# Reading a Nanobody's Grip on a PIN Domain

## The surface being covered

The binder covers a patch built from several helices and the short loops between them. One part is oily, with a glycine-rich loop beside it. Another is strongly acidic. Between them, a short turn offers an aromatic ring, an acid and exposed backbone. The target is a PIN domain-containing protein from Actinomycetota; many PIN domains are enzymes that cut RNA.

Target sequence: MKPARRRVVLDTNVYISAYGLGGKPAALMRAAILSEYTLITSPAILTEVADKLYEVLGFDDEHVRDVIRQIARVAEVVRPTDRVHILADDADNRVLECAVAGEADLIVSGDKHLLDLGAYESVRVARVAELLGEMRL

The binder is a nanobody, a single antibody domain that makes contact mostly through three loops, CDR1, CDR2 and CDR3. Numbering runs straight along each chain as shown.

Starting binder sequence: QVQLQESGGGLVQPGGSLRLSCAASGDISSFYAMGWYRQSPGKQRELVATISRRGRPYHVYSVKGRFTISRENAKNAWYLQMNSLKPEDTGVYYCHARPSIFSESWGQGTQVTVSS

On the target, Y19, A26, M29, R30 and I33 belong to the oily part, E62 and D66 to the acidic helix, and G58, F59 and D60 to the turn. Both the structures and the binding outcomes here are computer predictions; nobody has measured any of them. Each round tries one mutation on the current lead, which at first is the starting binder.

## The acidic helix and the loops facing it

How does the Y32->W variant, changed in CDR1, compare with the current lead in affinity for the target? It is predicted to fall far short, so the lead stays. In the lead, the binder's Y32 lies against target H63 and D66 and hydrogen-bonds to D66. With W32 the model finds no docking it can trust, so there are no new contacts to read. Tryptophan is aromatic too, but it is bulkier and lacks tyrosine's hydroxyl, which may be why it fails to substitute.

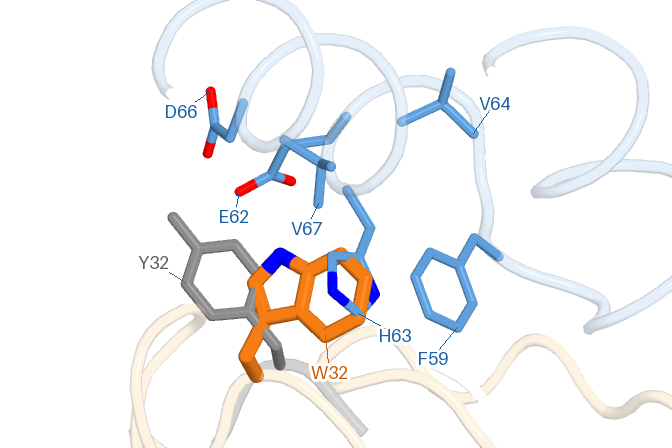
Y32->W laid onto the earlier design's pose, with the old side chain in gray, the new one in orange and target residues including H63 and D66 in blue. These views use one predicted model apiece and draw its polar contacts as dashes; some don't hold up in repeat predictions, and the text doesn't count them.

Imagine a binder that differs from the current lead only by R98->Q, in CDR3. How would its affinity compare? Roughly unchanged, by prediction, and the mutation is not carried forward. The binder's R98 hydrogen-bonds to the backbone of target Y19 and rests against that residue. Q98 makes only faint contact with Y19, F59 and H63. The contacts alone would suggest a loss, so they don't explain the tie.

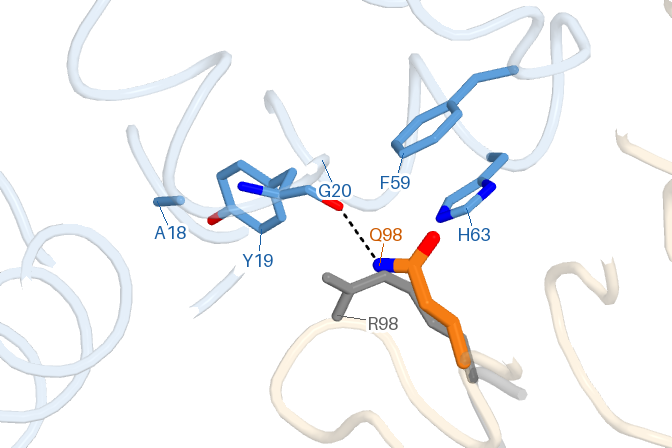
R98->Q, shown with target residues A18, Y19, G20, F59 and H63.

In which direction does R53->N, in CDR2, shift affinity? Sharply downward, according to the prediction, and the lead is kept. The binder's R53 forms a salt bridge with target E62. Asparagine is polar but carries no charge, so it cannot replace that bridge, and the model no longer settles on a reliable docking. Losing the positive charge opposite an acid is the likely reason.

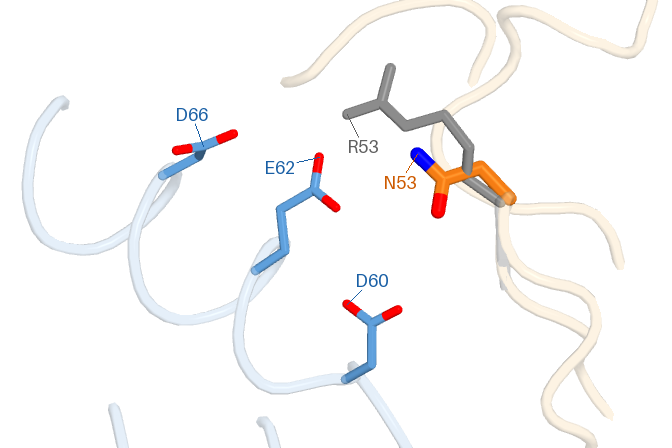
R53->N laid onto the earlier design's pose, near target residues D60, E62 and D66.

## The oily helices and the neighboring turn

True or false: the F102->L variant, changed in CDR3, binds the target about as well as the current lead? False; it is predicted to bind better, and it becomes the current lead. The binder's F102 packs against target I33 and Q70. L102 instead nestles among Y19, A26, M29 and R30, while the binder's R98 adds a hydrogen bond to the backbone of G20. A compact, oily side chain probably suits this mostly oily spot better than a flat ring.

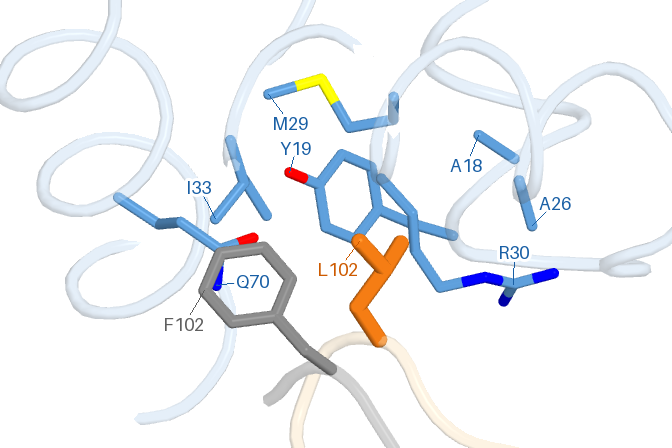
F102->L, shown with target residues including Y19, A26, M29, R30, I33 and Q70.

Is S52->V, in CDR2, worth making if the goal is tighter binding? No; it is predicted to bind far worse, and the lead with L102 stands. The binder's S52 touches target D60 and hydrogen-bonds to it. Valine has no polar group to offer that acid, which likely matters here. The model gives no dependable docking for this variant, so what V52 would touch is unknown.

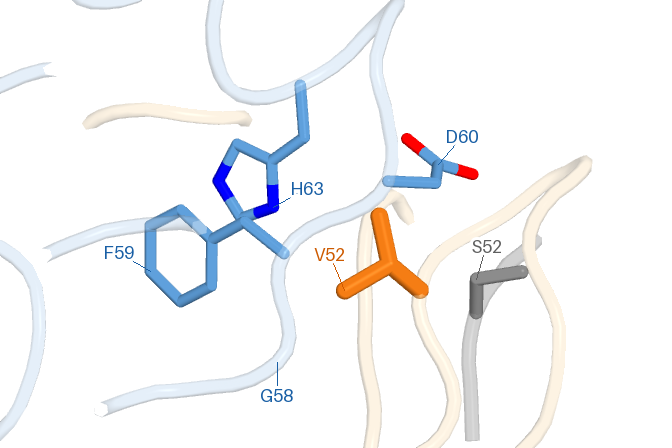
S52->V laid onto the earlier design's pose, near target residues G58, F59, D60 and H63.

How does Y32->F, back in CDR1, measure up against the current lead? It comes out weaker in the prediction, though not drastically so, and is set aside. F32 still packs against target H63 and D66, but the hydrogen bond to D66 is gone. Because the ring contacts survive, the missing hydroxyl is the likeliest cause. Elsewhere, the binder's H96 gains a hydrogen bond to the backbone of G20, which does not appear to compensate.

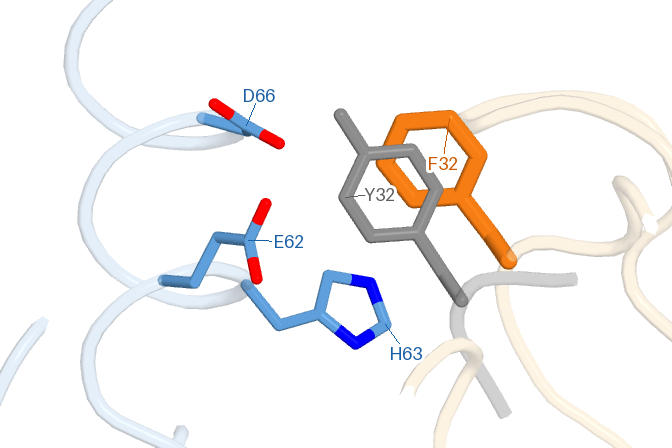
Y32->F, shown with target residues E62, H63 and D66.

Suppose the only difference from the current lead is R56->W, in CDR2. What happens to affinity? Very little, by prediction, and the lead does not change. In this lead, the binder's R56 only grazes Y54, G58, F59 and D60 on the target, and W56 makes no lasting contact at all. With so little to lose, a neutral result is reasonable.

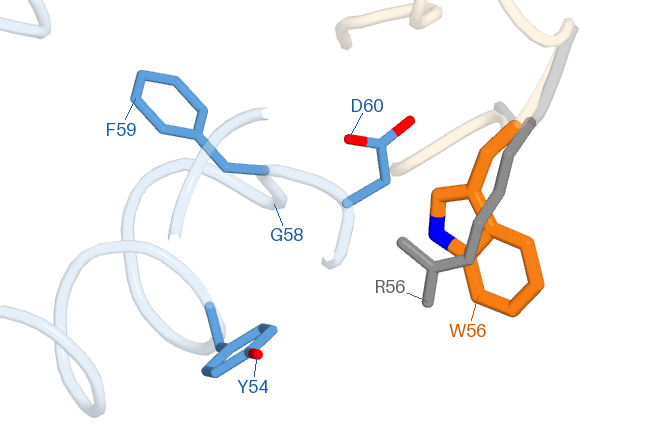
R56->W, shown with target residues Y54, G58, F59 and D60.

## The CDR3 tip and the base of CDR1

Which way does L102->W, at the tip of CDR3, push affinity? Downward, the prediction says, so L102 stays. The binder's L102 packs against target Y19, A26, M29 and R30. W102 keeps Y19 and M29 but trades A26 and R30 for I33 and Q70, the pair that F102 touched in the starting binder. Two large aromatic side chains have now ranked below leucine here, so size is a plausible reason.

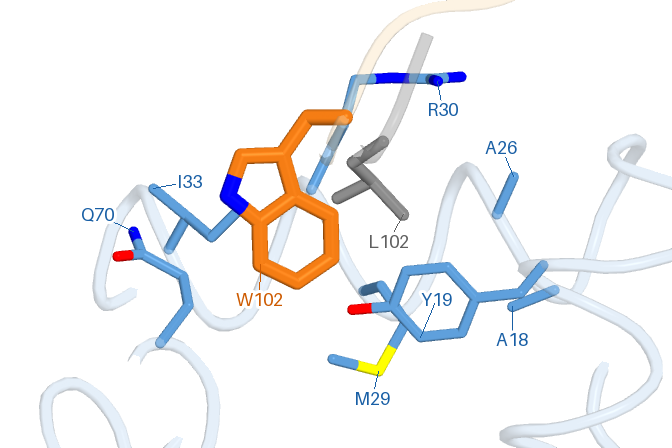
L102->W, shown with target residues including Y19, A26, M29, R30, I33 and Q70.

Claim: swapping I101->A, next door in CDR3, leaves binding about where it was. True? False; the variant is predicted to bind far worse, and the lead is retained. The binder's I101 packs against target D66, V67 and Q70. A101 loses all of that, leaving a hydrogen bond from its own backbone to H63. Alanine is probably too small to fill the space isoleucine occupied.

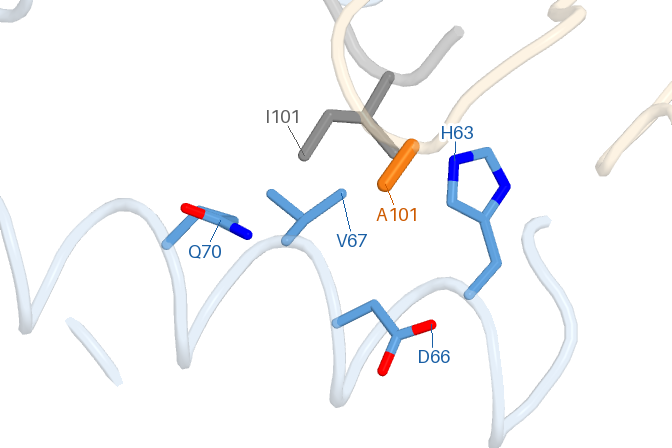
I101->A, shown with target residues H63, D66, V67 and Q70.

Would A33->V, in CDR1, be worth synthesizing in pursuit of tighter binding? Yes, on the prediction: it ranks better and becomes the current lead, now carrying both L102 and V33. The binder's A33 hardly reaches target H63, whereas V33 packs against both F59 and H63. The binder's T50 also gains a hydrogen bond to the backbone of L57, while Y37 gives up one to the backbone of G20. A little more oily bulk beside an aromatic ring is a likely benefit.

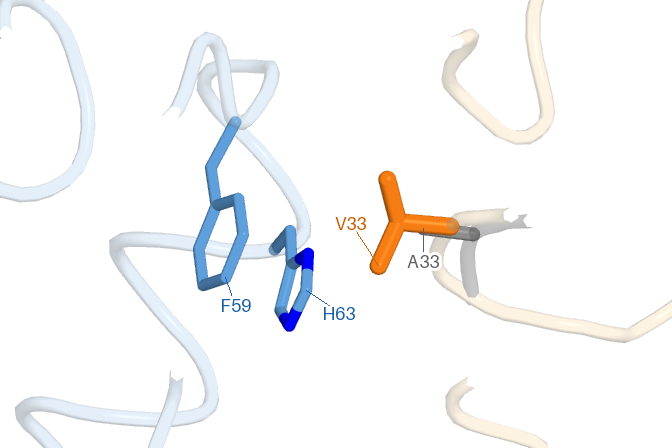
A33->V, shown with target residues F59 and H63.

## CDR2 over the turn, and CDR1 beside it

Set beside the current lead, how does S52->Y in CDR2 fare in affinity? Much worse, by prediction, and it goes no further. The binder's S52 holds target D60 by contact and hydrogen bond. Y52 leans on L57 and F59 instead, and the binder's V33 loses its packing on F59 and H63. R53 picks up a salt bridge with D66, yet the predicted balance is still poor. The larger side chain seems to disturb its neighbors as well as giving up D60.

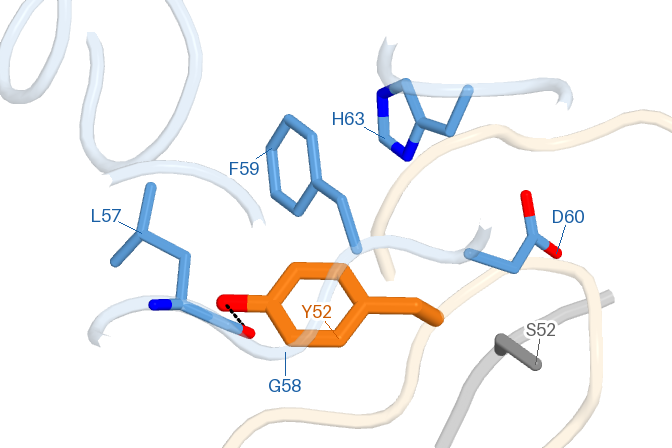
S52->Y, shown with target residues L57, G58, F59, D60 and H63.

Picture the current lead with R53->W, also in CDR2, as its sole change. Is its affinity higher, lower or similar? Far lower, the model predicts, and R53 remains. This binder arginine pairs with target E62 through a salt bridge. Tryptophan brings size but no positive charge, and again no trustworthy docking emerges. As with asparagine, the lost charge is the probable reason.

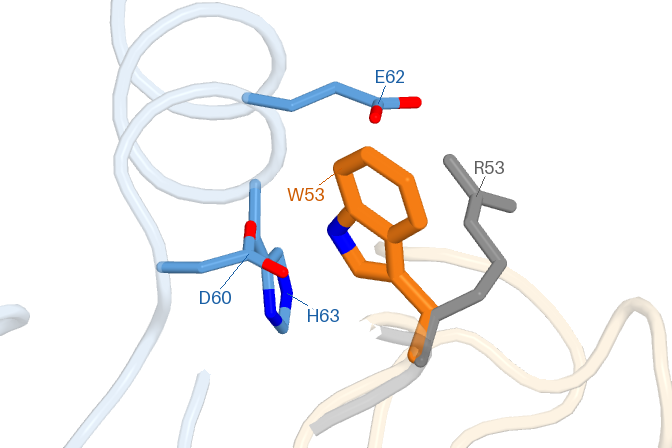
R53->W laid onto the earlier design's pose, near target residues D60, E62 and H63.

Does S52->F move affinity up, down or not at all? Down, by prediction, though less severely than S52->Y, and the lead holds. F52 packs against target G58 and F59 in place of S52's contact and hydrogen bond with D60. The binder's V33 again loses F59 and H63, and T50 loses its hydrogen bond to the backbone of L57. An oily ring cannot replace serine's polar link to the acid, which likely contributes.

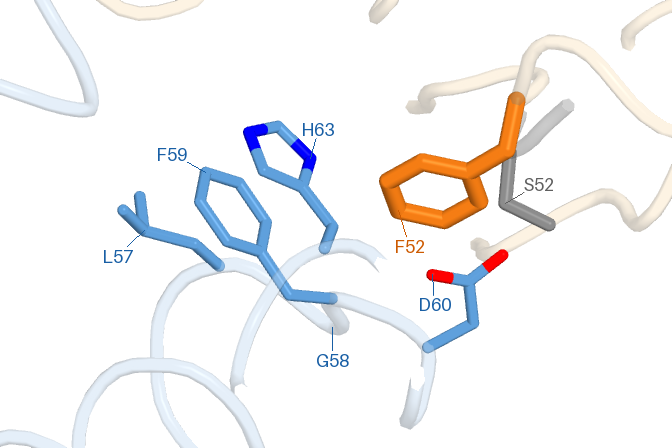
S52->F, shown with target residues L57, G58, F59, D60 and H63.

True or false: Y32->S in CDR1 binds about as well as the current lead? False; it is predicted to be far worse, and Y32 is kept. Serine has a hydroxyl but no ring to lie against target H63 and D66 as the binder's Y32 does. The model offers no docking worth trusting, so the missing ring is only a probable explanation.

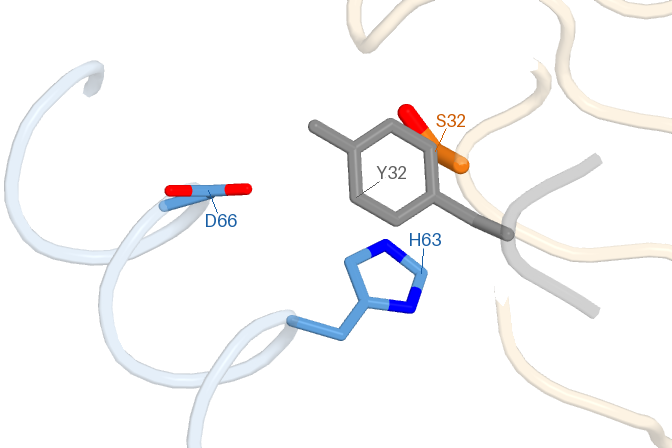
Y32->S, shown with target residues H63 and D66.

If tighter binding is the aim, should T50->D in CDR2 be made? No; the prediction is a large loss, and the lead is unchanged. The binder's T50 hydrogen-bonds to the backbone of target L57. D50 adds a negative charge to an interface where the target already presents several acids, so repulsion may play a part. No reliable docking is available to check that.

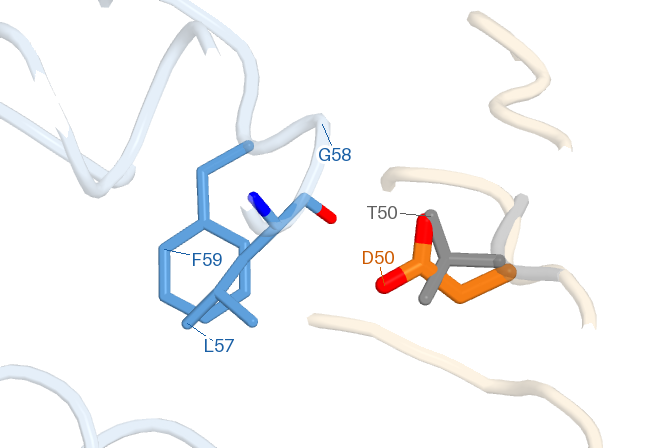
T50->D laid onto the earlier design's pose, near target residues L57, G58 and F59.

## The whole interface

The best design overall is the starting binder with F102->L + A33->V, and it is predicted to bind better than the start.

Final binder sequence: QVQLQESGGGLVQPGGSLRLSCAASGDISSFYVMGWYRQSPGKQRELVATISRRGRPYHVYSVKGRFTISRENAKNAWYLQMNSLKPEDTGVYYCHARPSILSESWGQGTQVTVSS

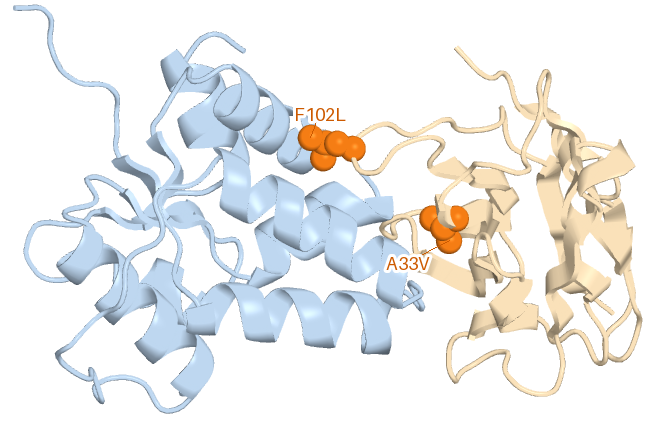
The whole final complex, with the target in pale blue, the binder in pale orange and the side chains that differ from the start as orange spheres.

What does this target want from a binder? At position 32, the predictions favor tyrosine, with both its ring and its hydroxyl: phenylalanine loses ground, and tryptophan and serine lose much more. At 53 they favor a positive charge facing target E62, since neither a neutral polar residue nor a large aromatic one will do. At 52 they favor small, polar serine beside target D60; valine, phenylalanine and tyrosine all fall behind.

The oily contacts ask for a measured fit. Position 102 favors leucine over either larger aromatic tried. Position 101 favors isoleucine's bulk over alanine, and position 33 favors valine over alanine, beside target F59 and H63. At position 50, threonine is favored over aspartate, the only alternative tried.

Positions 98 and 56 look more forgiving, though each was tested with a single mutation. The things to avoid are removing the charge at 53, adding a negative one at 50, and crowding the serine at 52. All of this remains a set of predictions until someone measures binding.